# Nanobody variants against a RelE/ParE family toxin

The target was a type II toxin-antitoxin system RelE/ParE family toxin.

Target sequence: MTIVSWSEPAKIDYWNNIEYLEREWTLTEVYHFMDKVDQLIDLLTKENLTFKPTVYKNTFQVPVLKQITLYYRFENNAIELLRFWNNYQDEKKFIL

Starting nanobody, numbered sequentially along the chain: EVQLVESGGGLVQPGGSLRLSCAASGRTFSSLNMAWYRQAPGKGRELVAGISTSGLPKYADSVKGRFTISRDNAKNTLYLQMNSLRPEDTAVYYCVAADKYEPGIFTGSPSAYDYWGQGTLVTVSS

Predicted structure:
């Protein structure tokens, strides 16, 4: 059984992205983001597949929306959500 | 610490309506994300509806269009209006609260540290 956990940065990112989408985009984009996150978590827990790897060991990336990328770690049958990165922000701030 | 007390459950015929209430105390209500979960006999707990601190609602597909979640920050109360009830809605309904930055209650994966009420039973039966 695959266990999913949320890192503190991922939790903060999730809500900051909702606020960003509500402010700078549309309510439709907010609900698309929520639905996509639910679908990705369900897919990652129920299917034995991985998305595009990153340069970091056991760490993967998958677009949630064009504006937002999920970074997660998959190791020892456990998934840790690391970041919901806003692709339009300053990449110098990117930290896993 | 947050204490949550649900009320409004009961026996209702299919097609009927019920309104659940959840009184919250302890922390500033407006700083809490809130949700309703339910547990049917022999099944796990599932998200029914959530509402953010800003009032943004989210619904499970099975209840969209029939249930309405709302919150009244002045009364520290969370509501669930349940219309067009079906036998499959029979469950214990729980009020759940989490700190603003805890997304688990909206993603169907609440944590051990989230706050739960005692539950209120809703039975939909002819």
């Amino acid at each position: 059984m695959t266990i999913v956990s949320w890192s503190e940065p991922a939790k903060i990112d999730y809500w900051n992205n909702i606020e960003y989408l509500e402010r700078e985009w549309t309510l439709t984009e907010v609900y698309h983001f929520m639905d996509k996150v639910d679908q990705l978590i369900d897919l990652l827990t129920k299917e034995n597949l991985t998305f595009k790897p990153t340069v970091y060991k056991n760490t993967f990336q998958v677009p949630v929306l064009k504006q937002i990328t999920l970074y997660y770690r998959f190791e020892n049958n456990a998934i840790e959500l690391l970041r919901f990165w806003n692709n339009y922000q300053d990449e110098k701030k990117f930290i896993l | 610490e947050v204490q949550l007390v649900e009320s409004g459950g009961g026996l209702v015929q299919p097609g009927g309506s019920l309104r659940l209430s959840c009184a919250a105390s302890g922390r500033t209500f407006s700083s809490l994300n809130m949700a309703w979960y339910r547990q049917a006999p022999g099944k796990g707990r599932e998200l029914v509806a959530g509402i953010s601190t800003s009032g943004l609602p989210k619904y499970a597909d099975s209840v969209k269009g029939r249930f309405t979640i709302s919150r009244d920050n002045a009364k520290n109360t969370l509501y669930l209006q349940m219309n067009s009830l079906r036998p499959e809605d029979t469950a214990v309904y729980y009020c759940v609260a989490a700190d603003k930055y805890e997304p688990g209650i909206f993603t169907g994966s609440p944590s051990a540290y989230d706050y739960w009420g005692q539950g209120t039973l809703v039975t939909v039966s002819s």

Every effect reported here rests on a prediction model's interface score, so structures and outcomes alike were computed, not measured.

## Glu102 to Asn

In the binder's CDR3, Glu102 was changed to neutral Asn. The starting design, which served as the baseline, had no reliable placement on the target, so the glutamate's partners were unknown. The variant scored below the baseline. Its own placement was also uncertain, leaving no contacts to explain the drop.

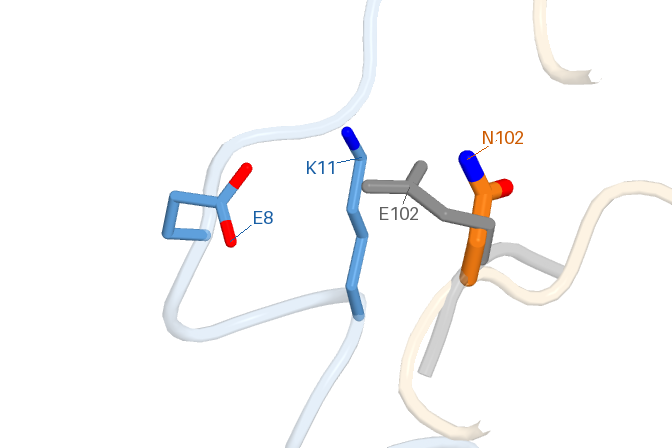
Binder Glu102 to Asn near target Glu8 and Lys11, with the old side chain in gray, the new one in orange and target residues in blue. These views use one predicted model apiece and draw its polar contacts as dashes; a bond that most other predictions lack is treated as absent in the text.

## Glu102 to Tyr

The same binder glutamate was replaced with aromatic Tyr. This change was computed to be unfavorable, and the complex remained poorly defined. Both replacements removed a negative charge, which may have mattered.

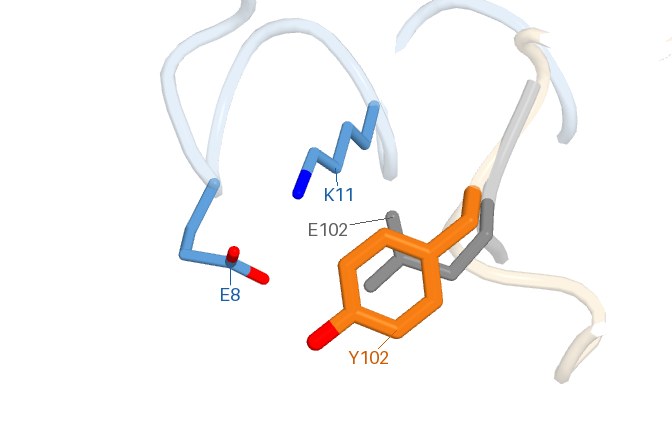
Binder Glu102 to Tyr, with target Glu8 and Lys11.

## Ser52 to Ile and Pro57 to Trp

Two CDR2 residues with no assignable contacts became larger and more hydrophobic: Ser52 went to Ile and Pro57 to Trp. Together they were predicted to weaken binding. No dependable arrangement emerged, and the two effects could not be separated.

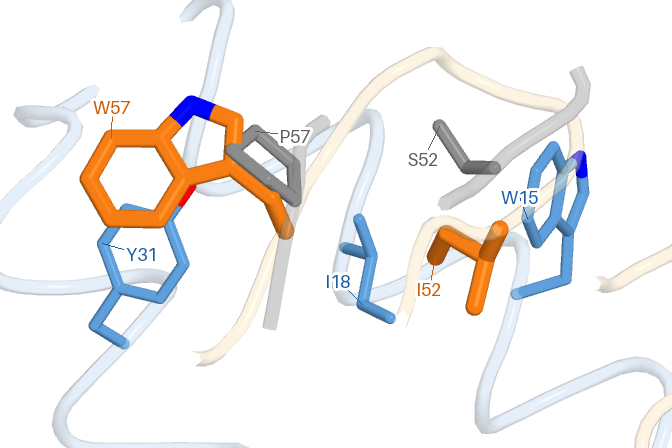
Binder Ser52 to Ile and Pro57 to Trp, with target Trp15, Ile18 and Tyr31.

## Tyr101 to Ser and Thr107 to Ser

Tyr101 and Thr107 in CDR3, whose partners were likewise unknown, were both trimmed to Ser. The variant was expected to be a weaker binder, so the starting design stayed as the baseline. The modelled complex was too uncertain to suggest a reason.

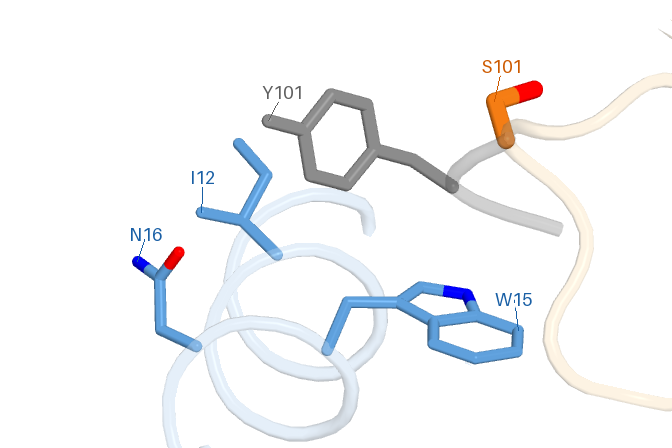
Binder Tyr101 to Ser, with target Ile12, Trp15 and Asn16.

## Asn33 to His and Tyr101 to Arg

Asn33 in CDR1 became His, and Tyr101 in CDR3 became Arg. Neither old residue had an established partner. The variant scored far above the starting design and became the new baseline.

The nanobody now took up a defined position, with His33 resting against target Trp15 and Arg101 forming a salt bridge with target Glu8. A histidine ring offers a flat surface to tryptophan, and arginine carries a positive charge on a long arm, so both plausibly helped anchor the binder. This variant alone could not divide the credit.

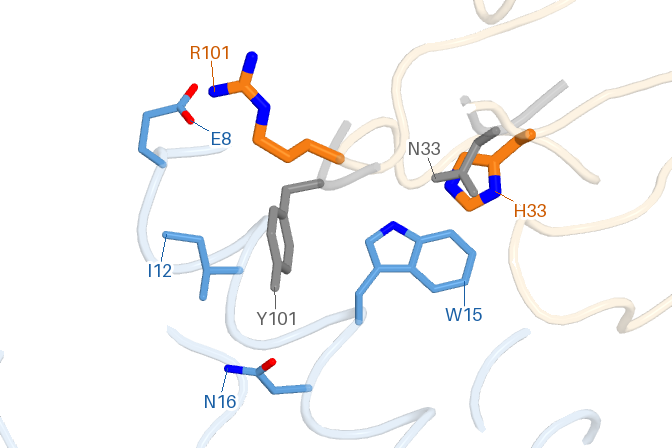
Binder Asn33 to His and Tyr101 to Arg, with target Glu8, Ile12, Trp15 and Asn16.

## Ser109 to Asn

Ser109 in CDR3, which made no consistent contact with the target, was changed to Asn. The change was computed to be favorable and was carried into the baseline. Asn109 found no regular partner on the target either, so the contacts did not explain the gain.

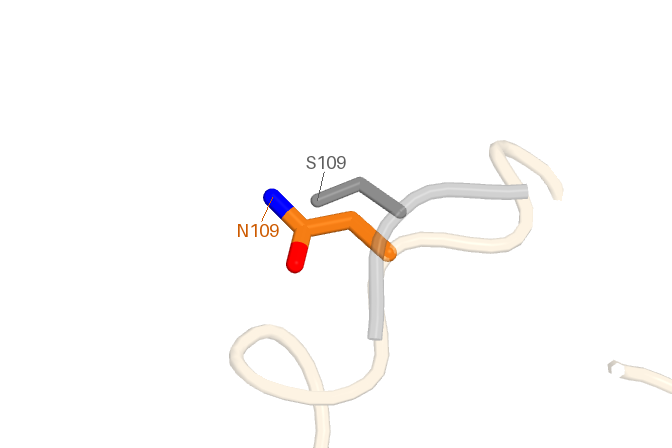
Binder Ser109 to Asn, with no target residue close enough to be drawn.

## Leu56 to Val and Thr107 to Gly

Binder Leu56 was shortened to Val, and Thr107 was reduced to Gly. The leucine, in CDR2, had nestled against target Val30, Tyr31 and Met34, while the threonine only grazed target Asp38. The pair was predicted to weaken binding greatly.

The nanobody could no longer be placed with confidence. Valine may have been too short to cover the hydrophobic patch, or glycine may have made CDR3 too flexible.

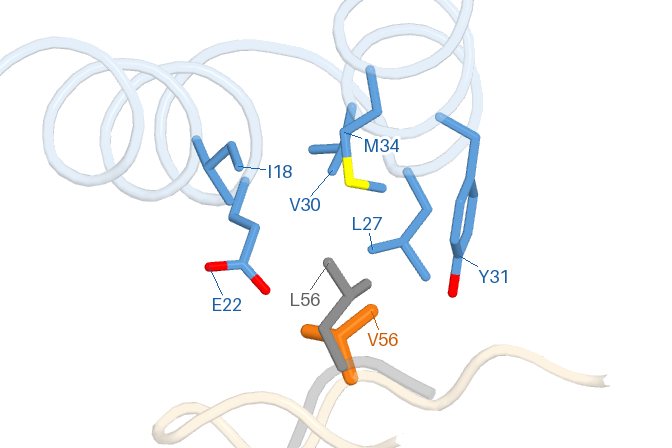
Binder Leu56 to Val, laid onto the earlier design's pose, with target Ile18, Glu22, Leu27, Val30, Tyr31 and Met34.

## Arg101 to Tyr and Glu102 to Met

Binder Arg101 was returned to Tyr, and Glu102 became Met. The arginine had paired with target Glu8, and the glutamate had a backbone hydrogen bond to target Trp15. This variant scored far below the baseline and had no settled orientation. Tyrosine cannot supply the salt bridge, a likely cost, although the methionine may also have contributed.

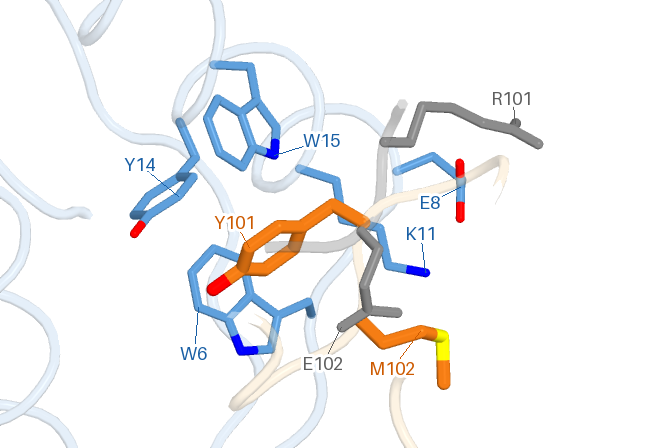
Binder Arg101 to Tyr and Glu102 to Met, laid onto the earlier design's pose, with target Trp6, Glu8, Lys11, Tyr14 and Trp15.

## Arg101 to Ser

Binder Arg101, the partner of target Glu8, was changed on its own to Ser. A much weaker binder was expected as a result, and the complex lost its defined geometry. This single change showed that the baseline depended on the arginine, probably because of a reach and a positive charge that serine lacks.

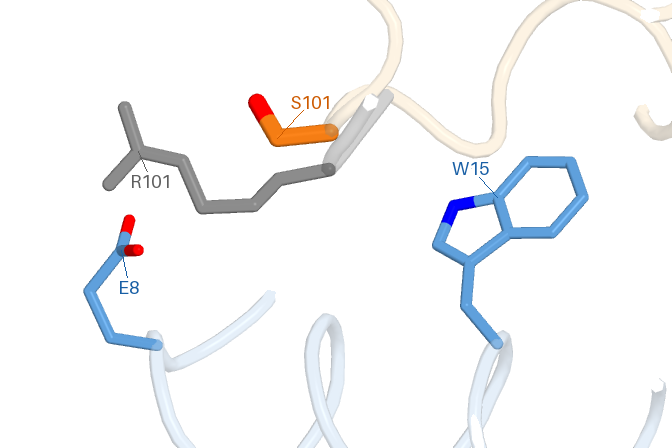
Binder Arg101 to Ser, with target Glu8 and Trp15.

## Pro57 to Leu

Pro57 in CDR2, whose backbone formed a hydrogen bond to target Tyr31, was replaced with Leu. The variant scored about level with the baseline and was not adopted.

Leu57 kept the hydrogen bond, as a backbone interaction can survive a new side chain. Elsewhere, binder Lys100 gained a backbone hydrogen bond to target Trp15. Binder Ser52 and Leu56 lost their packing against target Trp15 and Met34 respectively, and binder Lys58 lost its salt bridge with target Asp35. These shifts may have roughly balanced out.

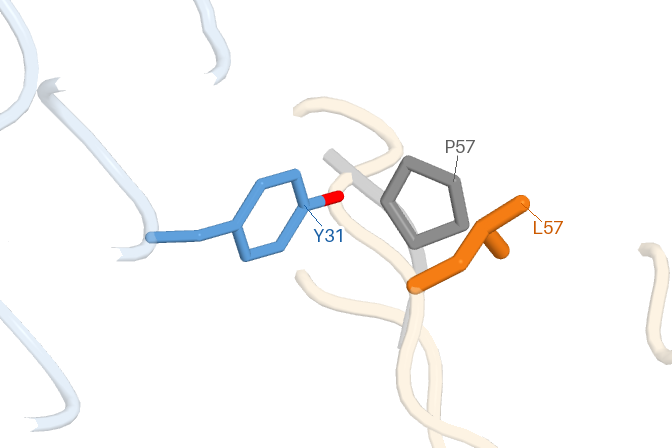
Binder Pro57 to Leu, with target Tyr31.

## Pro103 to Leu

Pro103 in CDR3, which lay against target Trp6 and Tyr14, was changed to Leu. This was computed to be highly unfavorable, and no trustworthy binding mode remained. Proline's compact ring stacks well on aromatic side chains and also restrains the backbone. Leucine, though hydrophobic, probably failed to reproduce that fit or that stiffness.

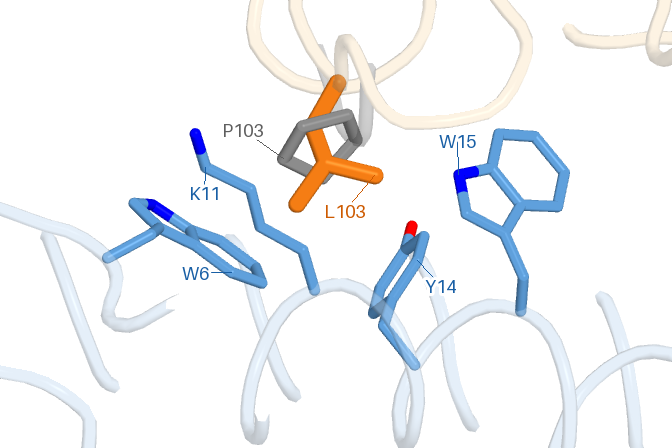
Binder Pro103 to Leu, with target Trp6, Lys11, Tyr14 and Trp15.

## Leu56 to Gln and Pro57 to Leu

Binder Leu56 became Gln, and Pro57 became Leu. The old leucine had covered target Val30, Tyr31 and Met34, beside the proline's backbone bond to Tyr31. The changes were predicted to weaken binding sharply, and the nanobody's position became uncertain.

Since Pro57 to Leu alone had made little difference, Gln56 was the likelier cause. Its polar amide would be a poor match for a hydrophobic patch.

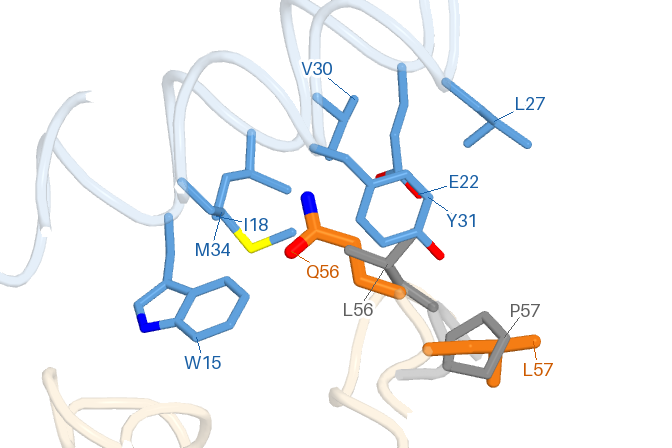
Binder Leu56 to Gln and Pro57 to Leu, laid onto the earlier design's pose, with target residues including Val30, Tyr31 and Met34.

## His33 to Asn

Binder His33, which leaned on target Trp15, was changed back to Asn. The variant scored far below the baseline, isolating the value of the histidine.

Asn33 still touched target Trp15. Binder Lys58 and Glu102 gained salt bridges with target Asp38 and Lys11 respectively, and binder Phe106 came against Trp15, while Glu102 lost its backbone hydrogen bond to that tryptophan. The added contacts did not rescue the variant. Histidine's ring may have fitted Trp15 better than a small amide, or supported the arrangement that allowed the backbone bond.

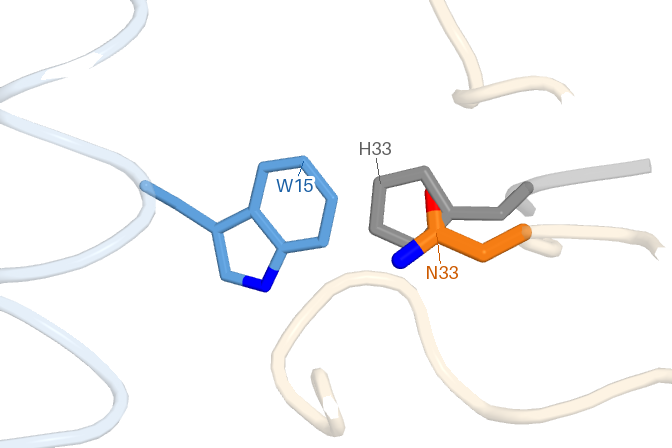
Binder His33 to Asn, with target Trp15.

## Gly104 to Arg

Gly104 in CDR3, with no persistent partner on the target, was replaced by Arg. The change was predicted to strengthen binding, and this variant became the baseline.

Arg104 only brushed target Trp6, too little contact to account clearly for the gain. One possibility is that replacing a flexible glycine steadied the loop next to binder Pro103.

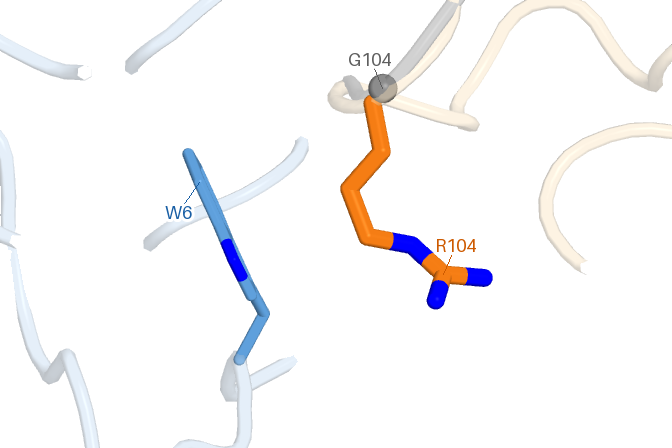
Binder Gly104 to Arg, with target Trp6.

## Glu102 to Tyr and Thr107 to Arg

Binder Glu102 went to Tyr and Thr107 to Arg. The glutamate had made the backbone hydrogen bond to target Trp15, and the threonine had only a glancing contact with target Asp38. The variant was expected to be a far weaker binder.

It could not be reliably positioned, so there was no evidence of a salt bridge between Arg107 and target Asp38. Tyr102 had already been unfavorable in the starting design, but either bulky replacement could have disturbed the loop here.

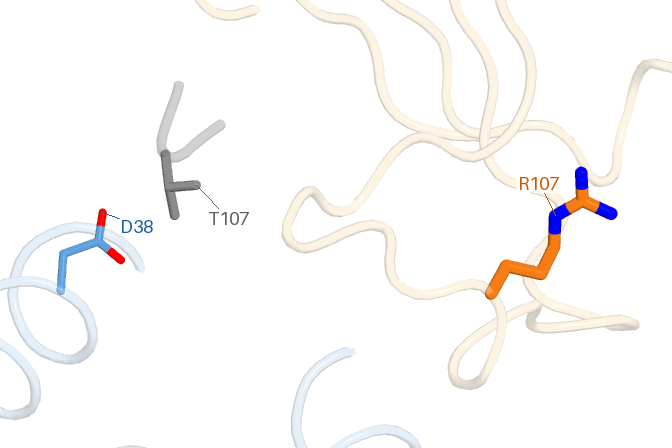
Binder Thr107 to Arg, laid onto the earlier design's pose, with target Asp38.

## Arg101 to Lys and Glu102 to Asp

Binder Arg101 became Lys and Glu102 became Asp, each keeping its charge. In this baseline the arginine bridged to target Glu8 and also lay along target Ile12, while the glutamate held its backbone bond to target Trp15. The pair was computed to be strongly unfavorable and left the complex ill defined.

Charge alone was evidently not enough. Lysine lacks arginine's broad guanidinium group and aspartate is shorter than glutamate, and either difference could have spoiled the fit.

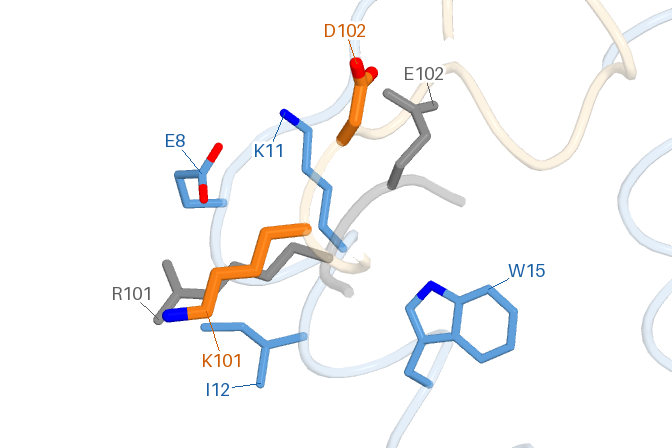
Binder Arg101 to Lys and Glu102 to Asp, laid onto the earlier design's pose, with target Glu8, Lys11, Ile12 and Trp15.

## His33 to Phe and Ser52 to Gly

Binder His33 was changed to Phe and Ser52 to Gly. Both old residues had sat against target Trp15. The variant scored far below the baseline, and its placement was unreliable. Phenylalanine kept a ring but was larger and lacked histidine's polar nitrogens, while glycine removed a contacting side chain. Either could have upset the packing around the tryptophan.

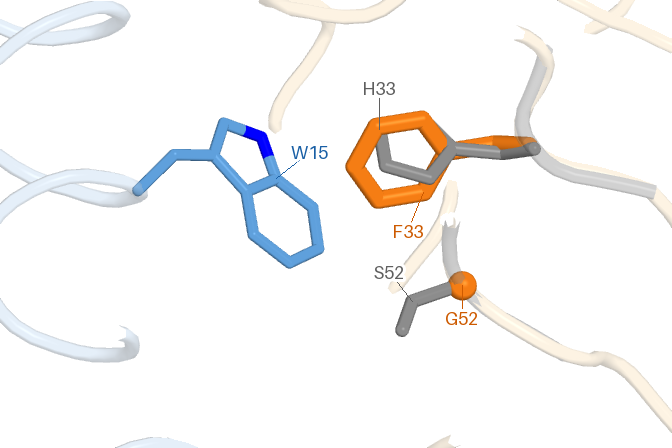
Binder His33 to Phe and Ser52 to Gly, laid onto the earlier design's pose, with target Trp15.

## Asn33 to His, Tyr101 to Arg, Gly104 to Arg and Ser109 to Asn together

The best design carried these four changes. It scored far above the starting nanobody and had a confidently predicted interface.

Final sequence: EVQLVESGGGLVQPGGSLRLSCAASGRTFSSLHMAWYRQAPGKGRELVAGISTSGLPKYADSVKGRFTISRDNAKNTLYLQMNSLRPEDTAVYYCVAADKREPRIFTGNPSAYDYWGQGTLVTVSS

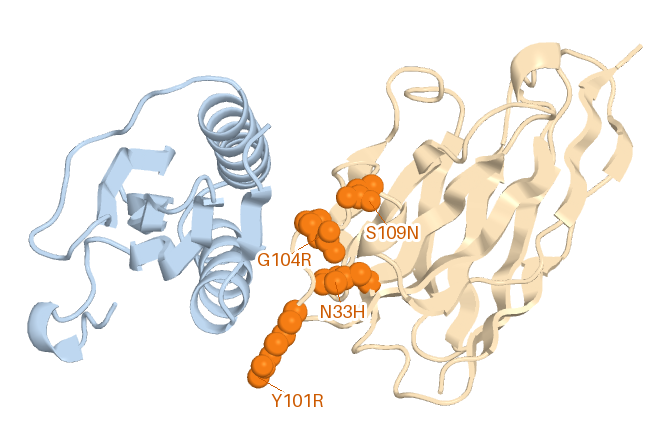
The whole final complex, with the target in pale blue, the binder in pale orange and side chains that differ from the start as orange spheres.

The predictions favored a binder that surrounded Trp15 on this mostly helical target surface. Binder His33, Ser52 and Ile105 packed against it, and Glu102 added a backbone hydrogen bond. Histidine was much preferred to Asn at position 33. Nonpolar side chains served two further patches: binder Pro103 met target Trp6, Lys11 and Tyr14, while binder Leu56 covered target Val30, Tyr31 and Met34, joined on Met34 by binder Phe106.

The target's acidic residues were met by positive charges, with binder Arg101 at Glu8 and binder Lys58 at Asp35, though the latter bridge was lost in one variant at no clear net cost. Binder position 57 bonded to target Tyr31 through its backbone and accepted Pro or Leu. Binder Arg104 and Asn109 were favored despite little or no direct contact.

The predictions argued most directly against Asn at binder position 33, Ser at 101 and Leu at 103. Paired changes also cautioned against a shorter or polar residue at 56 and against assuming that like charges are interchangeable at 101 and 102. Every variant that replaced Glu102 scored below its baseline, so glutamate remained the favored choice there.